# Substitutions in an antibody Fv against a putative phage head-tail adaptor

The target was a putative phage head-tail adaptor from Peptostreptococcaceae, possibly one domain of the protein: MKFNKNNGEELNSGLLYFGSKKTKRDDKRQVTGNEFLPLGRLKYKVKSFKYEDFTSYFGIETRVDIKVKTYRAKNIEKSLLIKIDNDYFDIIHIDHDMSGMYMYLYLQKRSGLDD

The starting binder was an antibody Fv: VH: QVQLVQSGAEVKKPGASVKVSCKGSGYTFIRHFMHWVRQAPGQRLEWIGEIAPALGVTKYNQKFKGRVTLTVDISASTAYMELSSLRSEDTAVYYCARLNGETSYDPLDIWGQGTLVTVSS VL: DVVMTQSPLSLPVTPGEPASISCRSSQSVVTFFGYNELNWYLQKPGQSPQLLIYGASNRASGVPDRFSGSGSGTDFTLKISRVEAEDVGVYYCMQELFLPLTFGQGTKVEIK

Here is the predicted structure of the unmutated complex.
């Protein structure tokens, strides 16, 4: 019996960052905006999801733009942002698979760091 | 100007450990991951691992699992690579390289000058 | 691991002539969003690698216009329109989509 023990090819959509939003200040401690502080990276795979998942978990008003599968990581929580390429996302929901080896992130695209 | 300056060459015996330092300057250290890459004589470049400085989160090439440790000292803007249980085939130039996370492609854009580690009996 | 294969491995050129280096990956190195995670580096004699091209086709800061990259998916090309003496060294492609990050064998460009 063969396991896909590496799972590298299964999680083959790219690498995402997870990180926090930090207040950016000038030399006089004046707020000039926000910046992304990367805390780590994970391989991910884009996954399909059904419209019923929207209404069941997230309510009709909640928008989910993308669902990704990653390896489970202890330091991921809904207060963090996800960066994929040049885009930032809020984490709407985190779901874990039965094995505890993977997790699923439901993401909503941001217009930037200042909302 | 962005720079990575590494510690000097080292000569080690088999079974010993080596710790190479990489000091970054000219940029915000915690915003950029640090990577380590080595090049044995006549061989292609080989990725060792990466460290995210803010929390010290690491990823390693499985080839080196159990032998390599990446750390950072944020206050000194310095990354470290420690390789243990050295063998003669670990003789190589070891590079640190900054991952530029401010672009969509995240390239390794700035490299240190390299540190020759020679392992001989 | 993703295998990166360069061709040719040795490339003697006359100054002023063009050079072309091929890089093929064993798997597609395109993100879901269409970004090619393929970089080119030059390692001049006695120096560390320096970034030339990122994202298959974007020149790094300070890299002359004579360098250009192209390709997508699994097949990539680096071109030097007119080789100069300062261009000698070993050129590497590297993929950044999969861990571990992997490099090509290198292409040694030298003046003949």
């Amino acid at each position: 019996m063969k396991f896909n023990k590496n799972n590298g090819e299964e999680l083959n959509s790219g690498l995402l960052y997870f990180g926090s939003k930090k207040t950016k200040r000038d030399d006089k401690r004046q707020v000039t905006g926000n910046e992304f502080l990367p805390l780590g990276r994970l391989k991910y795979k884009v996954k399909s999801f059904k419209y019923e998942d929207f209404t069941s978990y997230f309510g009709i008003e909640t928008r989910v733009d993308i669902k990704v599968k990653t390896y489970r990581a202890k330091n991921i929580e809904k207060s963090l942002l996800i960066k994929i390429d040049n885009d930032y996302f809020d984490i709407i929901h985190i779901d874990h698979d039965m094995s505890g080896m993977y997790m699923y992130l439901y993401l909503q695209k941001r217009s930037g760091l200042d909302d | 100007q962005v720079q990575l300056v590494q510690s000097g060459a080292e000569v080690k015996k088999p079974g010993a450990s080596v710790k190479v330092s990489c000091k970054g300057s000219g940029y915000t250290f915690i915003r950029h991951f640090m990577h380590w890459v080595r090049q044995a004589p006549g061989q292609r470049l080989e990725w060792i691992g990466e460290i995210a400085p803010a929390l010290g989160v690491t990823k390693y090439n499985q080839k080196f699992k159990g032998r390599v440790t990446l750390t950072v000292d944020i206050s000194a803007s310095t990354a470290y690579m420690e390789l243990s249980s050295l063998r003669s085939e670990d003789t190589a130039v070891y590079y640190c390289a900054r991952l530029n996370g401010e672009t969509s492609y995240d390239p390794l854009d700035i490299w240190g000058q390299g540190t020759l580690v020679t392992v001989s009996s | 691991d993703v295998v990166m294969t360069q061709s040719p491995l040795s490339l003697p050129v006359t100054p002023g002539e063009p050079a072309s280096i091929s890089c093929r990956s064993s798997q597609s190195v395109v993100t879901f969003f269409g970004y090619n995670e393929l970089n080119w580096y030059l390692q001049k004699p006695g120096q560390s690698p320096q970034l030339l091209i990122y994202g298959a086709s974007n020149r790094a800061s300070g890299v002359p216009d004579r360098f250009s990259g192209s390709g997508s998916g699994t097949d990539f090309t680096l071109k030097i329109s007119r080789v100069e003496a300062e261009d000698v060294g070993v050129y590497y492609c590297m993929q950044e989509l999969f861990l571990p990050l992997t490099f090509g064998q290198g292409t040694k460009v030298e003046i003949k």

The site lay mostly on strands, where Tyr17 and the stretch from Leu37 to Gly40 offered packing surface, flanked by the charges of Glu35 and Arg41. The heavy chain covered this face, while CDR-H3 and CDR-L1 both reached a loop carrying Asp85 and Asn86.

Binder residues carry H: or L: for the heavy or light chain, each numbered sequentially, and residues without a prefix belong to the target. All structures and binding effects here were computed, and experiments would be needed to confirm them.

## Trial 1: H:S104H

H:Ser104, in CDR-H3, rested against Asn86 and hydrogen-bonded to it through the backbone. With histidine installed, the Fv was predicted to be a far poorer binder than the start. It could not be placed reliably on the target, perhaps because the ring had no room beside the loop.

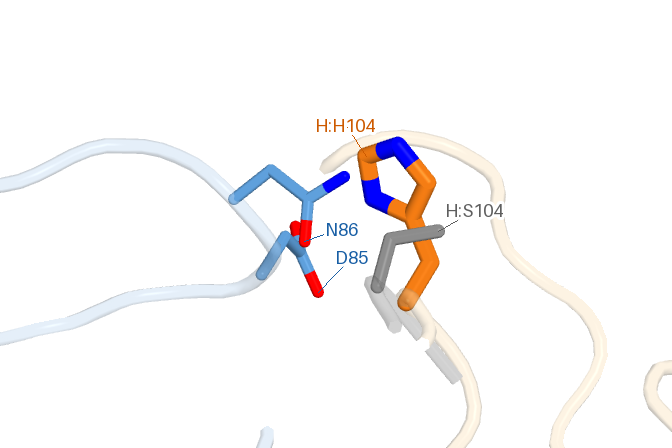
H:S104H beside Asp85 and Asn86, with the old side chain gray, the new one orange and target residues blue. In every panel, a dashed line is a polar contact in that particular model; the text counts only contacts that most of the models share.

## Trial 2: H:I30R

H:Ile30, in CDR-H1, made a hydrophobic contact with Leu37. The computed outcome for arginine, compared with the start, was a large loss. No dependable binding geometry emerged, but a long, charged side chain was plausibly a poor partner for leucine.

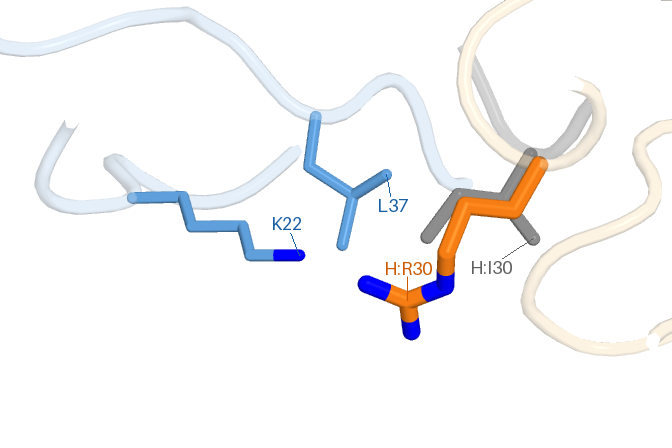
H:I30R with target Lys22 and Leu37.

## Trial 3: H:D106V

Consider valine in place of H:Asp106, a CDR-H3 residue that lay against Tyr17 and hydrogen-bonded to it. It hardly changed predicted binding, so the start remained the running best. Valine found no lasting partner, and the H:Ser104 bond to Asn86 disappeared, as did the packing of L:Tyr35 on Asp85 and L:Leu99 on Leu15. A new salt bridge from L:Glu96 to Arg41 may have compensated.

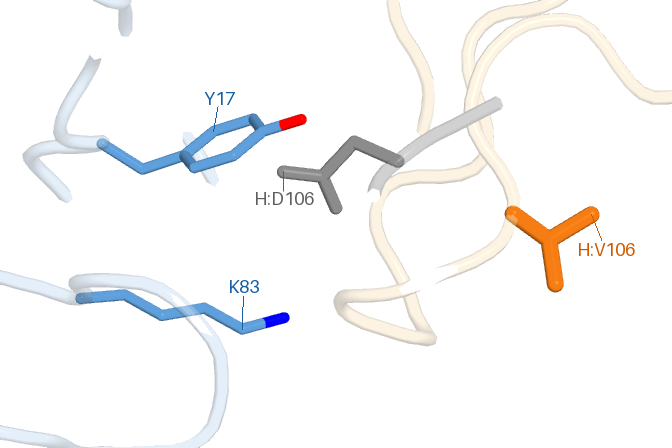
H:D106V with target Tyr17 and Lys83.

## Trial 4: H:V57L

H:Val57, in CDR-H2, only grazed Leu39. Leucine stabilized the modelled complex, and this variant became the running best. The new side chain packed against Phe18, so its extra carbon probably brought it within reach of hydrophobic surface that valine had missed.

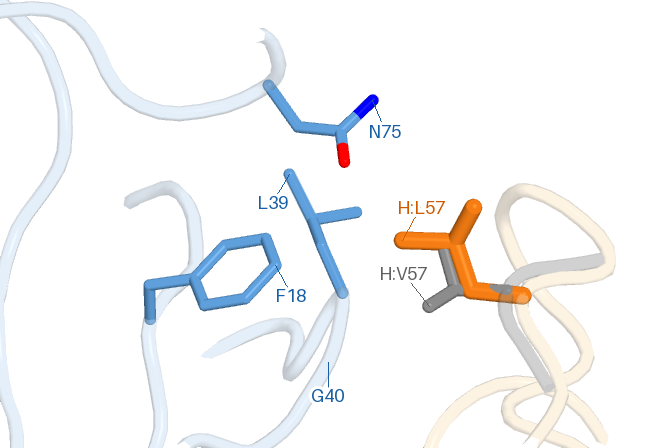
H:V57L with target Phe18, Leu39, Gly40 and Asn75.

## Trial 5: L:E37S

L:Glu37, in CDR-L1, held its negative charge close to that of Asp85. With serine installed, the Fv was predicted to be an equivalent binder, and the substitution was not kept. Serine made no persistent contact, although H:Lys59 gained packing on Arg41 and H:Ser104 a hydrogen bond to Asn86. Removing the repulsion was apparently not enough.

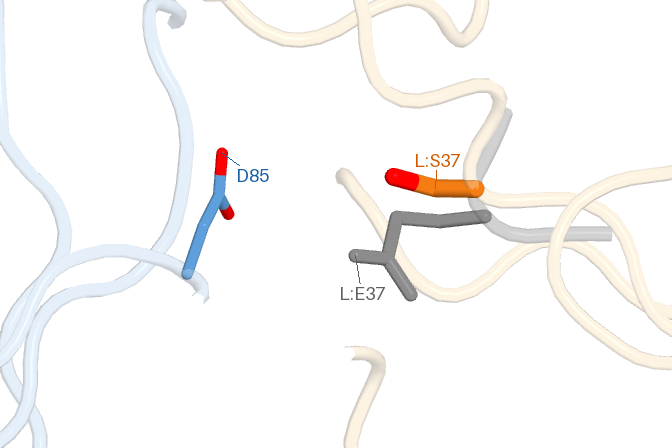
L:E37S with target Asp85.

## Trial 6: H:S104G

In the running best, H:Ser104 still leaned on Asn86. The predicted outcome for glycine was a gain, and it was carried forward. Glycine only brushed Asp85 and Asn86, while H:Lys59 picked up packing on Arg41. Together with the histidine result, this suggested a tight spot where minimal bulk or a freer backbone mattered more than side-chain contact.

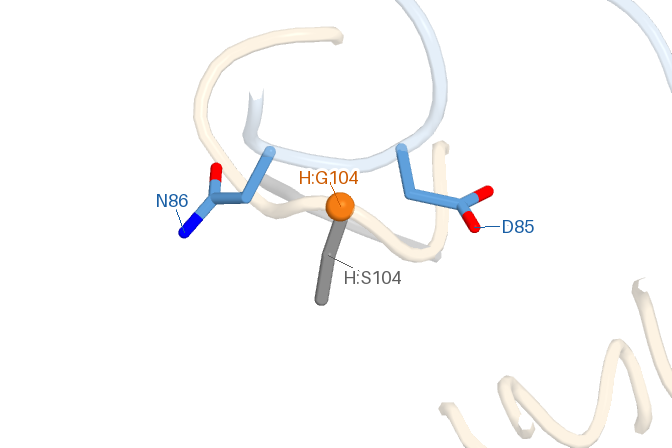
H:S104G with target Asp85 and Asn86.

## Trial 7: L:E96S

Now take serine in place of L:Glu96, a CDR-L3 residue in marginal contact with Leu15. It helped computed binding and joined the running best. Serine touched Leu15 just as lightly, but the backbones of H:Thr103 and H:Gly104 gained hydrogen bonds to Asn86. The benefit may have been indirect, with a smaller, neutral residue letting CDR-H3 settle against the target loop.

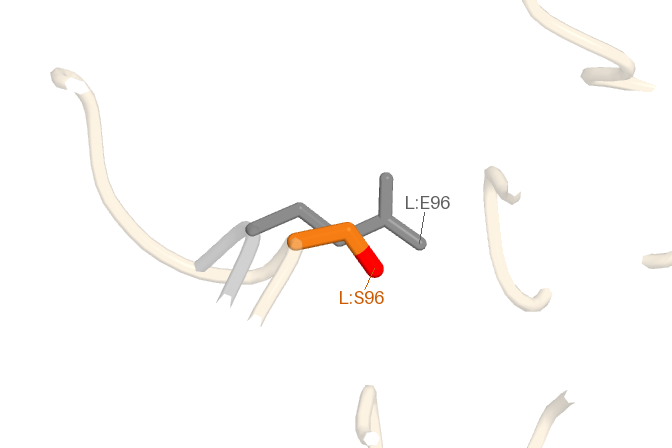
L:E96S, with no target residue near enough to be drawn.

## Trial 8: H:R31K

H:Arg31, in CDR-H1, packed against Glu35 and formed a salt bridge with it. Lysine left the predicted stability of the complex essentially unchanged, and the running best kept arginine. Both interactions survived, suggesting that either positive side chain could serve.

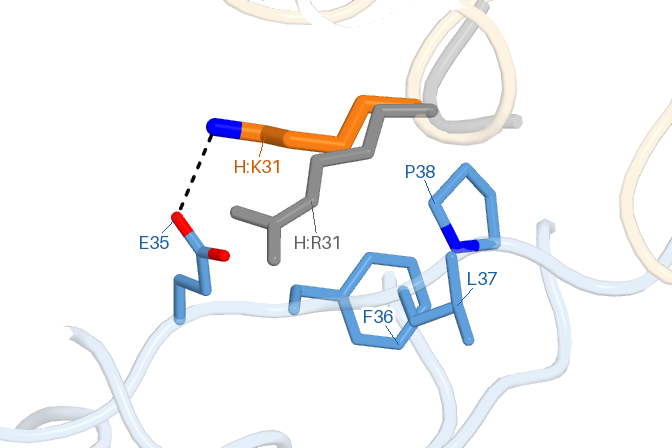
H:R31K with target Glu35, Phe36, Leu37 and Pro38.

## Trial 9: L:E37S

L:Glu37 still sat near Asp85, in a binder that now also carried H:S104G and L:E96S. With serine installed, the Fv was again expected to bind about equally well, and the running best stood. As before, serine removed the like charge without forming a steady interaction of its own.

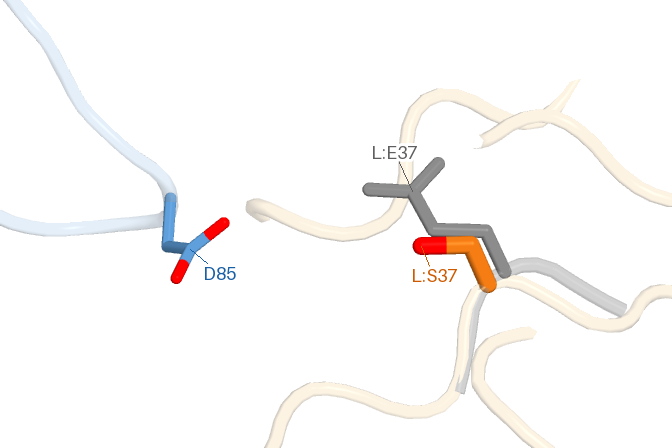
L:E37S beside target Asp85.

## Trial 10: H:R31K + L:E37K

Lysine replaced both H:Arg31, the partner of Glu35, and L:Glu37, the acidic neighbor of Asp85. Against the running best, the computed outcome was a gain, and both substitutions were carried forward.

H:Lys31 preserved the Glu35 contacts, and L:Lys37 formed a salt bridge with Asp85. Backbone hydrogen bonds were lost from H:Thr103 and H:Gly104 to Asn86, and from L:Phe32 to Ser13. Since H:R31K alone had been neutral in the same background, the gain most likely came from L:E37K, which turned a repulsion into an attraction where serine had merely removed it.

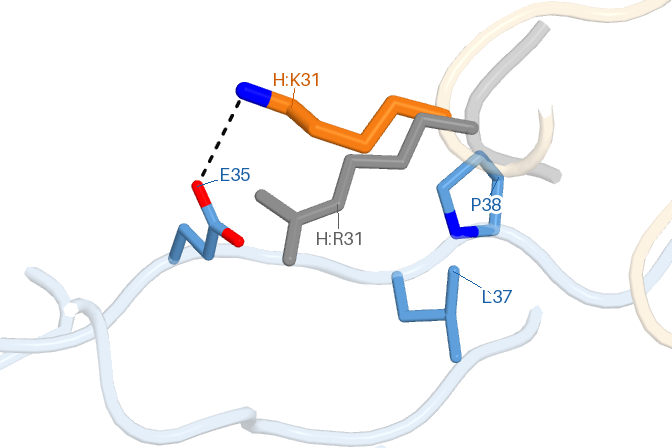
H:R31K with target Glu35, Leu37 and Pro38.

## Trial 11: H:G101K + L:Y35N

Consider lysine for H:Gly101, whose backbone bonded to Lys83, together with asparagine for L:Tyr35, which lay against Asp85 and Asn86. The pair hurt predicted binding and was dropped.

H:Lys101 kept the backbone bond and added packing on Tyr17, Phe36 and Pro38. L:Asn35 touched and hydrogen-bonded to Asp85 but no longer reached Asn86, which regained its bonds to the H:Thr103 and H:Gly104 backbones. These contacts did not readily explain the loss, and neither substitution was tested alone.

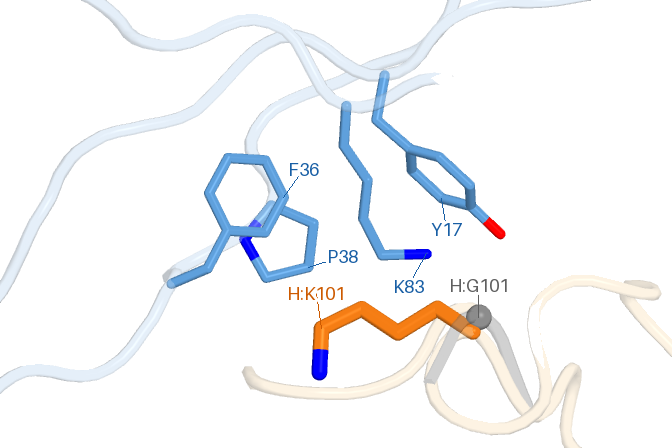
H:G101K with target Tyr17, Phe36, Pro38 and Lys83.

## Trial 12: H:F33W + L:L97I

H:Phe33 sat centrally against Tyr17 and the stretch from Pro38 to Arg41, while L:Leu97 covered Gly14. Changing them to tryptophan and isoleucine destabilized the modelled complex, and neither was kept.

Tryptophan retained the packing and bonded to the Pro38 backbone, whereas isoleucine only skimmed Gly14 and Leu15. L:Phe32 gained contacts with Ser13 and L:Phe33 with Tyr44, but H:Leu57 lost Phe18 and H:Lys59 lost Arg41. The Fv may have shifted at the expense of CDR-H2, through either substitution or both.

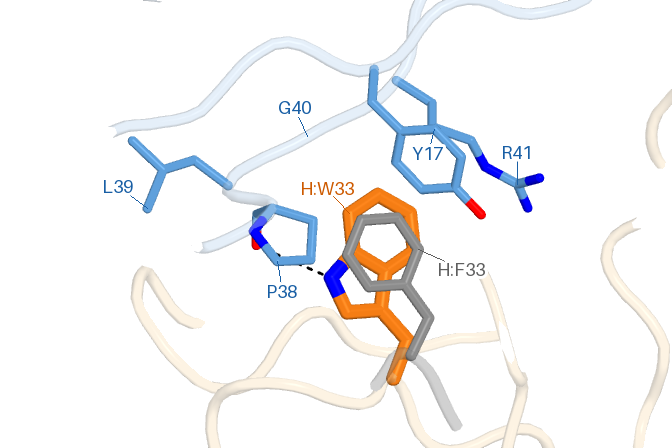
H:F33W with target Tyr17, Pro38, Leu39, Gly40 and Arg41.

## Trial 13: H:D106S

By now H:Asp106 formed a salt bridge with Arg41 in addition to its Tyr17 contacts. With serine installed, the Fv was predicted to be a far inferior binder, so aspartate stayed. There was no trustworthy model of the complex to inspect. Valine may have been tolerated earlier because L:Glu96 could step in at Arg41, a backup that L:E96S had since removed.

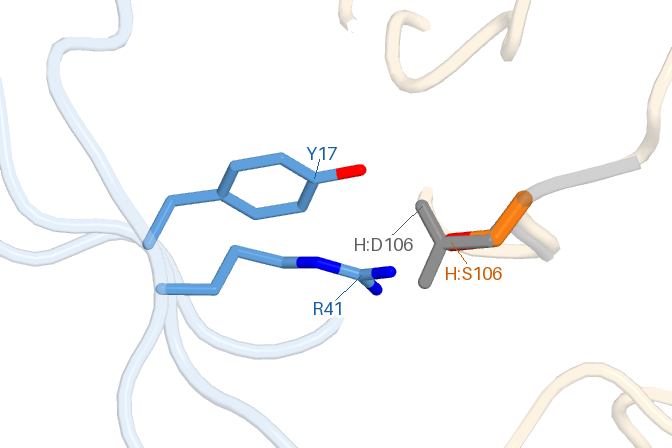
H:D106S laid onto the earlier design's pose, with target Tyr17 and Arg41.

## Trial 14: L:Y35Q

L:Tyr35, in CDR-L1, spanned Asp85 and Asn86. The computed outcome for glutamine, relative to the running best, was a large loss, and tyrosine stayed. Like asparagine before it, glutamine contacted only Asp85. A broad, rigid ring probably supported this loop better than an amide, although the contact change seemed small for so large an effect.

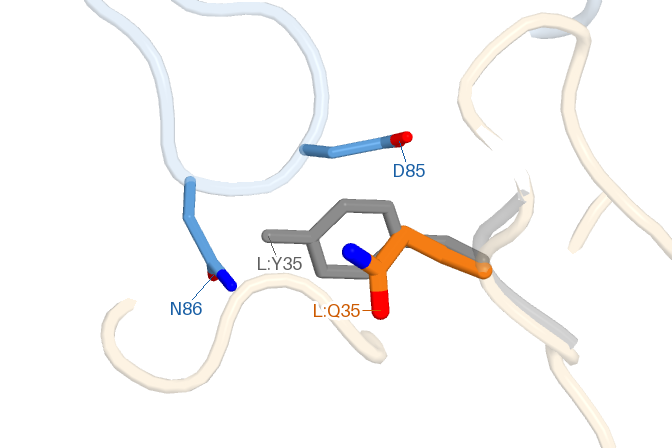
L:Y35Q with target Asp85 and Asn86.

## Trial 15: H:L55F + H:G104S

Take phenylalanine for H:Leu55, which rested on Leu39, along with a return to serine at H:Gly104, which lightly touched Lys83, Asp85 and Asn86. The pair hurt modelled binding and was set aside. H:Phe55 still met Leu39, and H:Ser104 packed against Asn86 and hydrogen-bonded to it. Given the earlier preference for glycine, the reversion probably contributed, leaving the effect of phenylalanine unresolved.

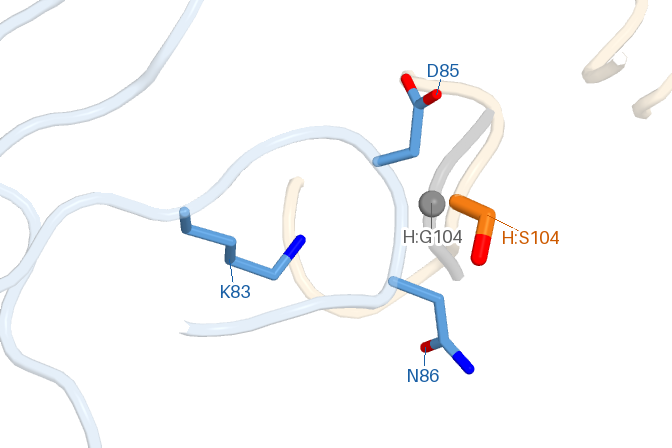
H:G104S with target Lys83, Asp85 and Asn86.

## Trial 16: H:A54L + L:L99K

H:Ala54 and L:Leu99 made nonpolar contacts with Leu37 and Leu15, respectively. Leucine at the first and lysine at the second were predicted to destabilize the complex severely, and both were discarded. The Fv had no well-defined placement. Crowding at Leu37 or a charge against Leu15 could each have been responsible.

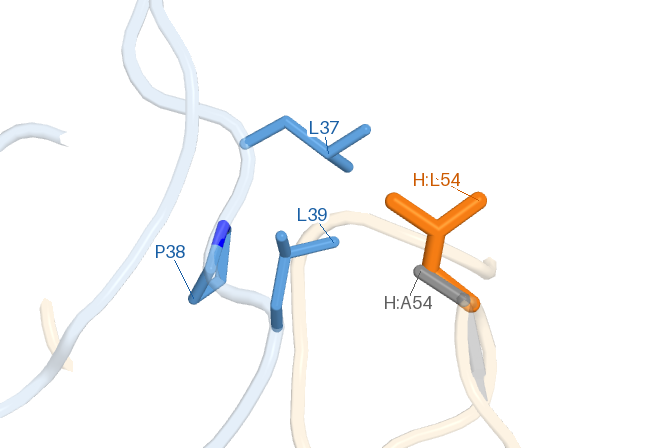
H:A54L laid onto the earlier design's pose, with target Leu37, Pro38 and Leu39.

## Trial 17: H:D106F

H:Asp106 engaged both Tyr17 and Arg41 in the running best. With phenylalanine installed, the Fv was expected to be an inferior binder, and the substitution was not kept. The ring packed against Tyr17, and H:Gly104 regained its backbone bond to Asn86, but the aspartate's hydrogen bond and salt bridge were gone. Packing apparently replaced only part of what the carboxylate had supplied.

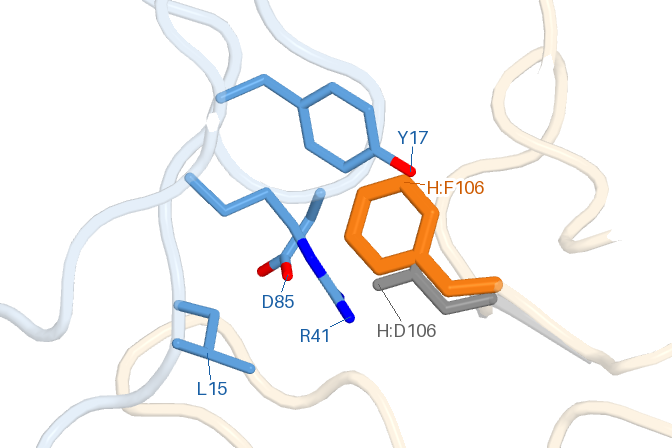
H:D106F with target Leu15, Tyr17, Arg41 and Asp85.

## The best design and what the target favored

The best design carried H:R31K + H:V57L + H:S104G + L:E37K + L:E96S. Its interface was modelled with confidence, and it was predicted to bind far better than the start.

Its sequence was: VH: QVQLVQSGAEVKKPGASVKVSCKGSGYTFIKHFMHWVRQAPGQRLEWIGEIAPALGLTKYNQKFKGRVTLTVDISASTAYMELSSLRSEDTAVYYCARLNGETGYDPLDIWGQGTLVTVSS VL: DVVMTQSPLSLPVTPGEPASISCRSSQSVVTFFGYNKLNWYLQKPGQSPQLLIYGASNRASGVPDRFSGSGSGTDFTLKISRVEAEDVGVYYCMQSLFLPLTFGQGTKVEIK

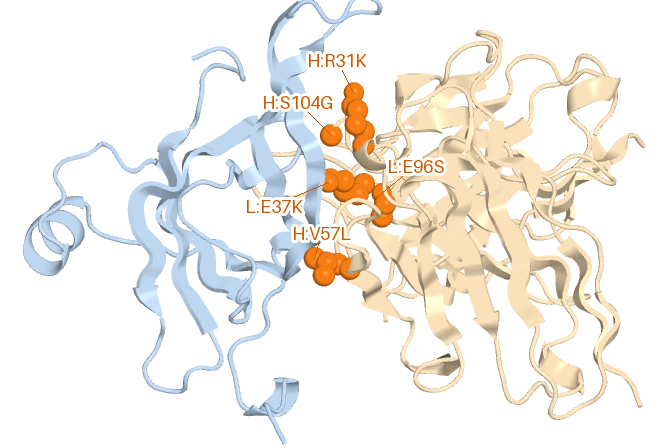
The whole final complex, with the target pale blue, the binder pale orange and side chains that differ from the start as orange spheres.

On the strands, the predictions favored closely fitted hydrophobic side chains: H:Phe33 across Tyr17 and Pro38 to Arg41, H:Ile30 and H:Ala54 at Leu37, H:Leu55 at Leu39, and H:Leu57 reaching Phe18. The light chain extended this surface, with L:Phe32 at Val46, L:Phe33 at Ile66 and Ile84, and L:Leu97 to L:Leu99 over Asn12, Gly14 and Leu15.

They also favored complementary charges: lysine or arginine at H:31 for Glu35, lysine at L:37 for Asp85, and the acids H:Glu50 and H:Asp106 for Arg41. Tyrosine at L:35 and glycine at H:104 best suited the Asp85–Asn86 loop, and serine was preferred to glutamate at L:96.

The predictions argued against arginine at H:30, bulk at H:104, an amide replacing the ring at L:35, and removing H:Asp106 once L:Glu96 was gone. Larger residues at H:33, H:54, H:55 and H:101, like isoleucine at L:97 and lysine at L:99, lost only as members of pairs, so the case against each was less certain.